User: I have a starting minibinder of 63 residues and its target, a DUF1330 domain-containing protein from Rhodospirillales, possibly just one domain of it.
Target sequence: MAAYVIYNLTELVDEKAMGDYVQKFNAMFGKYDGKVLAIAPDFDVLEGDWNAERVVIIEFADMHALKRWHDADEYHPLIKLRQSAARGDMIALTGLG
Starting binder sequence: QSLTEAEEAELEILLMQYALYVASNNGYDLQDPEDRKAIDKAVEEKAPEYAEILLRKHRRREQ

A model of the two together, with the target as the first chain:
């Protein structure tokens, strides 16, 4: 069953650090076979409160593939860099297909 | 209408993320020079749309 990362960037804190993060993420991410489904710099809030600057959705073949990326030793320092550059929330979920 | 310097930086980051989408969606390698040409072309074509979205977002928030 496919798995999904949903990243909800709520506040950009350090633009230079975020640029550095994205460059490094792009350099390492190809081996993890994630499929980027959405990079939304804006969106419509249809109901409730949803405060974010950007929403990113990435699909993986399954949860094991997703966690192989997220738990990778080489990604750990990039997690710290991303978190220094922006506030946000990241969840992983399993789809139905 | 034009983006501020901060909004241009936001656009640059957004386009770097879009480059990964193009690579992922088409099976391109970001490190391959020929694939890079195709990625860069797609990014150039997308840039006006993202710039417009950012302009509308920030203008809405200033009101």
How does the starting design sit?

Model: Its first helix supplies most of the interface. Binder residues I13, M16, Q17 and L20 lie along the target helix that includes E15, M18, G19, V22, F25 and N26, while L14 touches the target's P41 and R54. Binder E10 is close to target E53, and both are negative. From the second helix, binder Y50 hydrogen-bonds to the backbone of target I39, K57 and R61 form salt bridges with E53, and R60 forms one with D42. The structures, and every effect on binding given here, come from a prediction model, not from a laboratory test.

User: Take this design as the parent. What does the variant A6N with L14Y do?

Model: It is predicted to diminish binding by a large margin, so the parent stays. L14 is a greasy contact for target P41 and R54, and A6 only grazes target E15. The model finds no reliable placement for the variant, so there are no new contacts to explain the drop. Tyrosine's extra bulk at 14 may be a poor fit, but the two edits can't be separated.

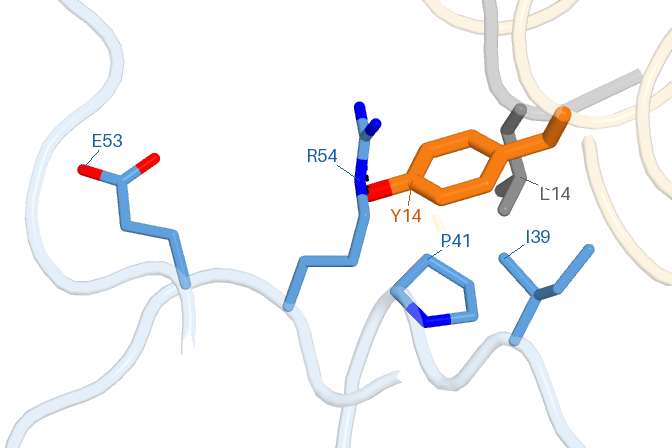
Close-up of L14Y, with the old side chain in gray, the new one in orange and target residues I39, P41, E53 and R54 in blue. In every panel, a dashed line is a polar contact in that particular model; only those that persist from model to model count as bonds in the text.

User: And L14R together with Q17M?

Model: The variant is far inferior by the score, and the parent is kept. In the parent, Q17 lies against target V22 and I39 and hydrogen-bonds to R54, which L14 also touches. Again the predicted pose is too uncertain to read. One plausible reason is charge: R14 would bring a second positive group towards target R54, while M17 could no longer offer its side chain as a polar partner.

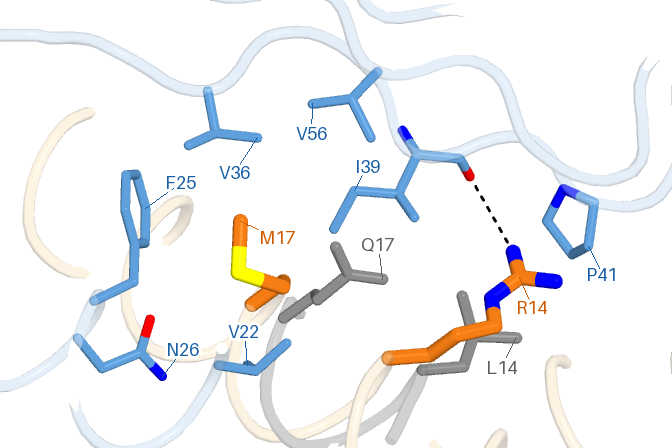
Close-up of L14R and Q17M, with target residues V22, F25, N26, V36, I39, P41 and V56.

User: Next is E10R, a reversal of charge at the upper part of helix 1.

Model: This edit is predicted to boost binding, and the variant becomes the new parent. E10 had sat near target E53, like charge beside like. R10 forms salt bridges with both E15 and E53 of the target and rests on L12. Binder K57 and R61 give up their own salt bridges with E53, yet the balance is still favorable, probably because a positive side chain suits this acidic patch.

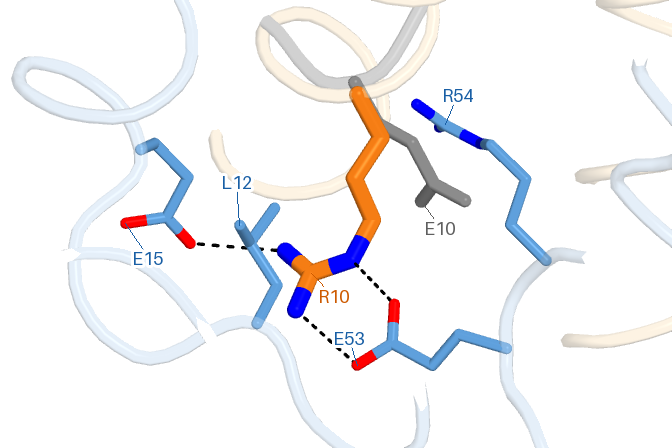
Close-up of E10R, with target residues L12, E15, E53 and R54.

User: From that parent, what about Q17K plus Y18K?

Model: The modelled interaction gets much weaker, and the parent stands. Q17 had its hydrogen bond to target R54 and its contact with V22 and I39; Y18 made only slight contact with I39. No dependable pose emerges for the lysines. K17 would put positive charge near target R54, which may be part of the problem, though Y18K could contribute too.

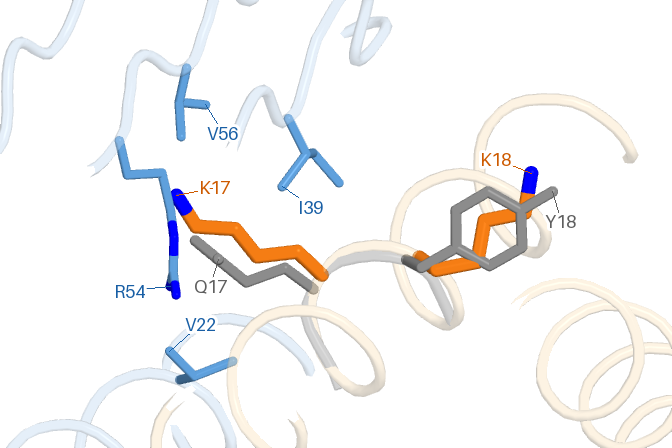
Close-up of Q17K and Y18K laid onto the earlier design's pose, with target residues V22, I39, R54 and V56.

User: Now R10E with N25H, where the first edit restores the starting residue.

Model: The pair is predicted to destabilize the complex, so R10 remains in the parent. E10 loses both salt bridges and is back beside target E53. H25 does gain something, touching target K35 and hydrogen-bonding to the backbone of V36, and binder K57 and R61 regain their salt bridges with E53. Those gains don't make up the difference; the likeliest cost is the negative charge returned to an acidic patch.

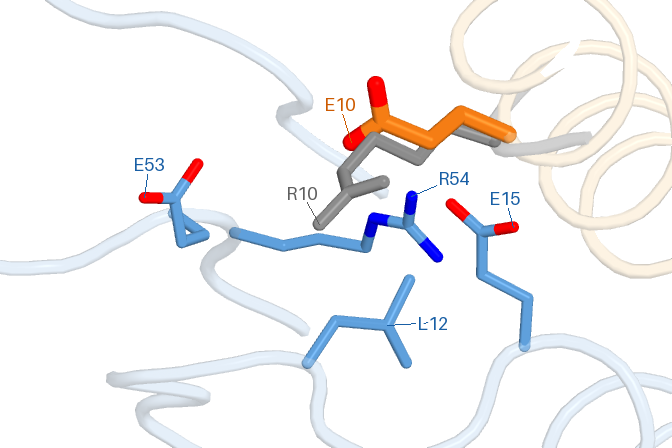
Close-up of R10E, with target residues L12, E15, E53 and R54.

User: What does A6S do?

Model: It leaves predicted binding about where it was, and the parent is unchanged. A6 barely reaches target E15, whereas S6 hydrogen-bonds to it. That bond brings no clear benefit, perhaps because it lies at the margin of the interface.

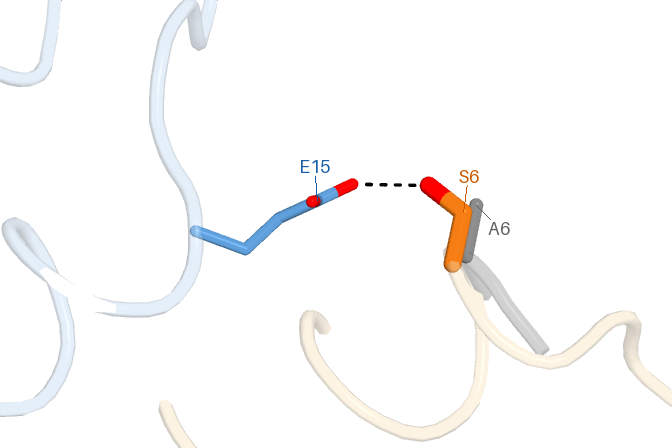
Close-up of A6S, with target residue E15.

User: Moving to helix 2, how does I53V with K57R fare?

Model: It is inferior by the score, and the parent holds. V53 keeps the contacts I53 had with target P41 and D42. K57, however, had hydrogen-bonded to the backbone of P41 and E53 and lain against D42, while R57 only skims P41. Binder Y50 also loses its hydrogen bond to the backbone of I39. Arginine keeps the positive charge, so charge alone doesn't seem to be what makes lysine useful here.

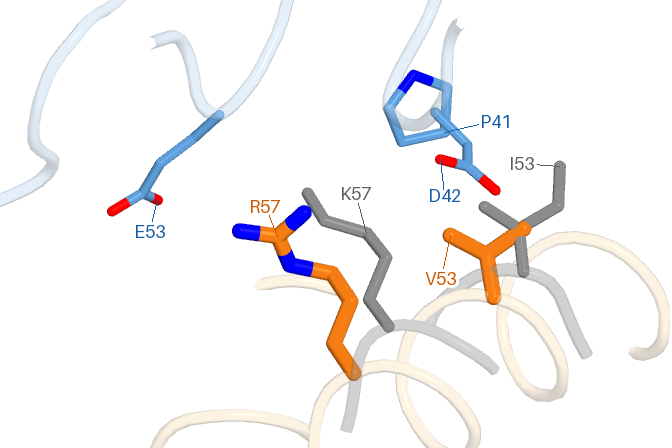
Close-up of I53V and K57R, with target residues P41, D42 and E53.

User: And I53V by itself?

Model: There is no real change in the predicted score, and the parent stays as it is. V53 still touches target P41 and D42, as expected of a slightly smaller greasy side chain. Set beside the previous variant, this points to K57R as the main source of that loss, alone or in combination with I53V.

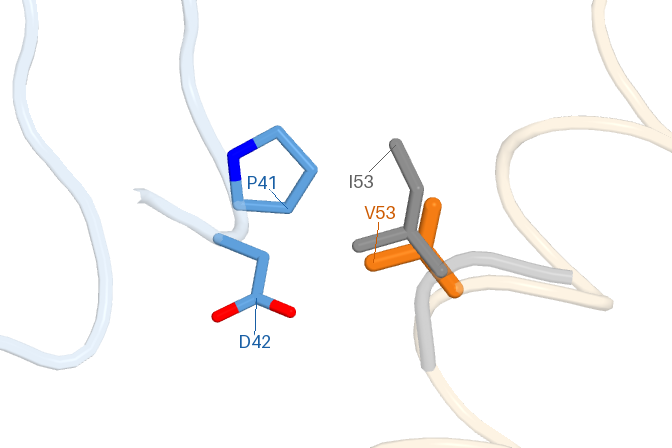
Close-up of I53V, with target residues P41 and D42.

User: Try M16E with Y50W.

Model: The complex is predicted to be strongly destabilized, so neither edit is carried forward. M16 sits against target G19 and V22. E16 keeps the backbone hydrogen bond to N26 but now lies by V22 and Q23, a charged group where a greasy one had been. W50 touches I39 and P41 but lacks Y50's hydrogen bond to the backbone of I39. Either change could hurt, and the variant can't say which matters more.

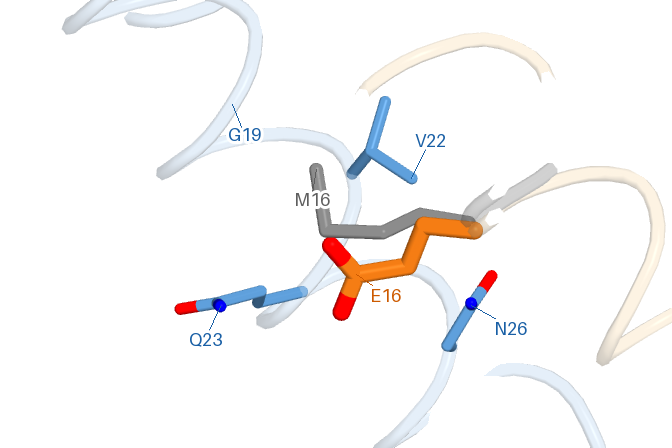
Close-up of M16E, with target residues G19, V22, Q23 and N26.

User: Could an aromatic ring work at position 10, as in R10F?

Model: By the score, R10F is far inferior to the parent, which is retained. F10 still touches target L12 and adds contact with R54, but it cannot form the salt bridges R10 had with E15 and E53. K57 and R61 of the binder pick up E53 again, without rescuing the prediction. The loss of positive charge at this spot is the simplest explanation.

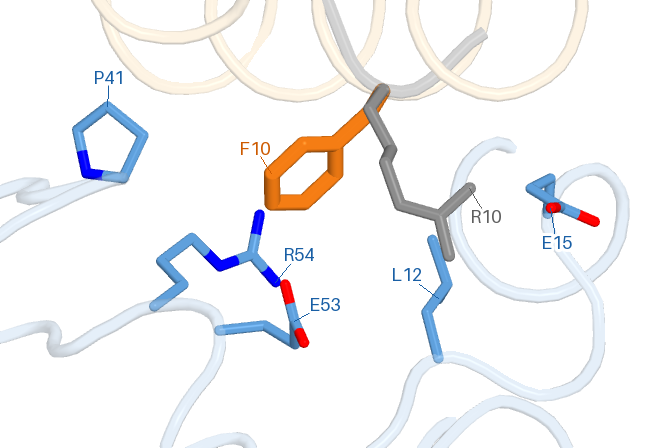
Close-up of R10F, with target residues L12, E15, P41, E53 and R54.

User: And a ring at 17, with Q17Y?

Model: Q17Y is predicted to diminish binding severely, and the parent keeps its glutamine. Y17 touches target V22, F25 and I39, but the hydrogen bond to R54 is gone. Neighbors suffer as well: binder I13 loses E15, L14 loses R54 and M16 loses G19. The larger side chain probably pushes the helix out of its best fit.

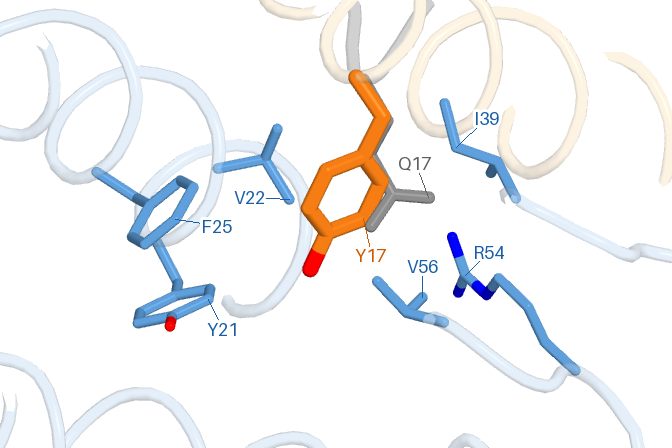
Close-up of Q17Y, with target residues Y21, V22, F25, I39, R54 and V56.

User: What if helix 2 gives up two positive charges, through K57G and R60L?

Model: The modelled interaction gets far weaker, and the parent is kept. K57's hydrogen bonds to the backbone of target P41 and E53 vanish, as does R60's salt bridge with D42; neither replacement holds a steady contact. Glycine has no side chain to reach with, and leucine cannot pair with an acid. How the damage divides between them is unknown.

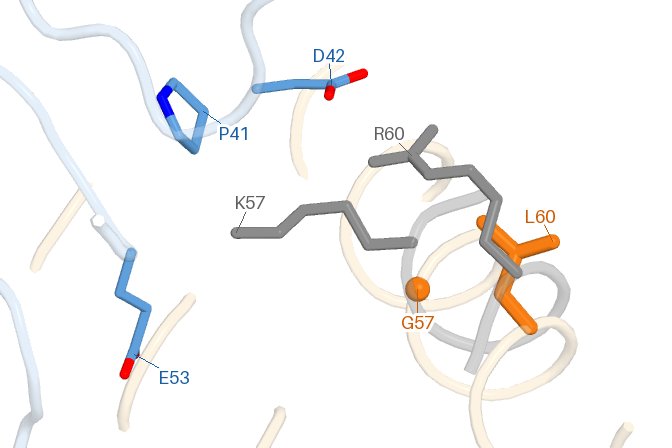
Close-up of K57G and R60L, with target residues P41, D42 and E53.

User: And K57Y alone?

Model: This edit is predicted to weaken binding, though less drastically, and the parent remains. Y57 makes only light contact with target A52 and E53, losing K57's hydrogen bonds and its contact with D42. Y50's bond to the backbone of I39 goes too. Tyrosine is bulky and uncharged, which seems a poor substitute for lysine here.

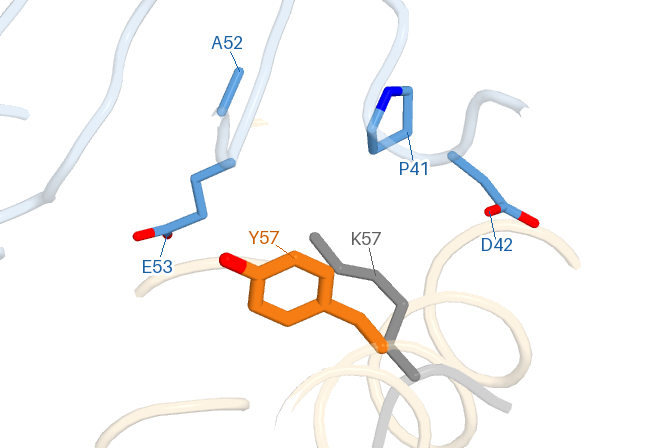
Close-up of K57Y, with target residues P41, D42, A52 and E53.

User: I13M swaps one greasy side chain for another. How does it do?

Model: It is far inferior by the score, so I13 stays in the parent. I13 rests on target E15 and M18. With M13 the model settles on no trustworthy pose, so the contacts don't explain the size of the drop. Methionine's longer, more flexible side chain may simply fit less well.

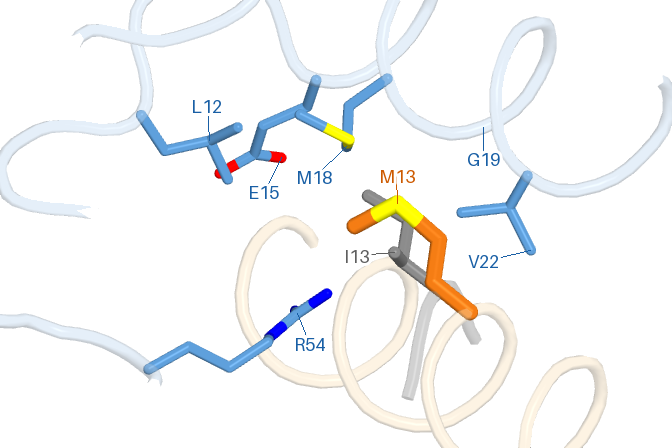
Close-up of I13M, with target residues L12, E15, M18, G19, V22 and R54.

User: Does R10Y, a ring with a hydroxyl, behave differently from R10F?

Model: No, the complex is again predicted to be much less stable, and the parent is unchanged. Y10 keeps the contact with target L12 but loses both salt bridges, to E15 and E53. Binder K57 regains a salt bridge with E53, which isn't enough. As with phenylalanine, the missing positive charge is the likely cause.

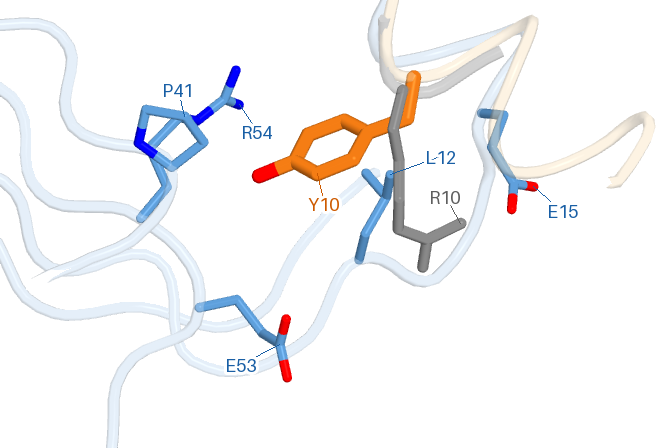
Close-up of R10Y, with target residues L12, E15, P41, E53 and R54.

User: Now S24Q with N25Q, at the far end of helix 1.

Model: The pair is predicted to stabilize the complex, and this variant becomes the parent. S24 had hydrogen-bonded to the backbone of target G34; Q24 does so to both G34 and V36, and also lies against K35. Q25 makes only slight contact with K35, as N25 did. Some greasy contact is lost, L20 with F29 and Y21 with V36. Glutamine's longer reach at 24 is a reasonable explanation, but the edits were not separated.

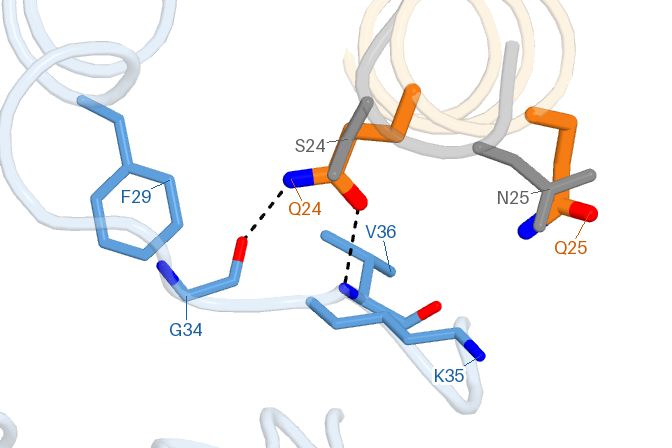
Close-up of S24Q and N25Q, with target residues F29, G34, K35 and V36.

User: With those glutamines in place, what about Y50H?

Model: Y50H is predicted to diminish binding greatly, and the parent stands. Y50 lies against target P41, and H50 hardly meets it. Histidine's smaller, more polar ring probably covers the proline less well.

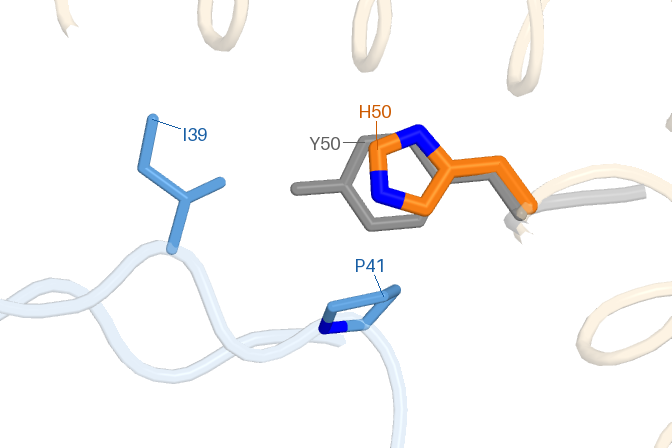
Close-up of Y50H, with target residues I39 and P41.

User: Which design comes out on top?

Model: The best is the current parent, carrying E10R, S24Q and N25Q. It is far superior to the starting design by the score, with a confident predicted interface, though whether it really binds is unknown.
Final binder sequence: QSLTEAEEARLEILLMQYALYVAQQNGYDLQDPEDRKAIDKAVEEKAPEYAEILLRKHRRREQ

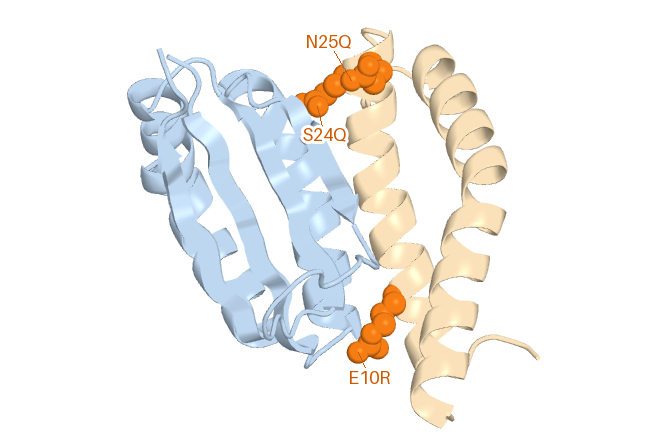
The whole final complex, with the target in pale blue, the binder in pale orange and the side chains that differ from the start as orange spheres.

User: So what does this target want from a binder?

Model: The predictions favor a positive side chain at position 10, facing target E15 and E53: arginine beats glutamate, phenylalanine and tyrosine there. Along helix 1, they favor isoleucine at 13 and glutamine at 17, which combines contact with V22 and I39 and a hydrogen bond to R54. Lysine, methionine and tyrosine at 17 all come with large losses, though only tyrosine was tried alone. Leucine at 14 and methionine at 16 look worth keeping, but they were changed only alongside other edits. At 24, a long polar side chain that reaches the backbone of G34 and V36 looks helpful, with the same caution.

On helix 2, the predictions favor tyrosine at 50 against P41, and lysine at 57, where even arginine seems a poor stand-in. Arginine at 60 pairs with D42, but was replaced only together with K57. Position 53 accepts isoleucine or valine, and position 6 accepts alanine or serine. What to avoid is negative charge near E15 and E53, added positive charge near R54, and bulk at 17. A new contact is no guarantee either: several losing variants gained some.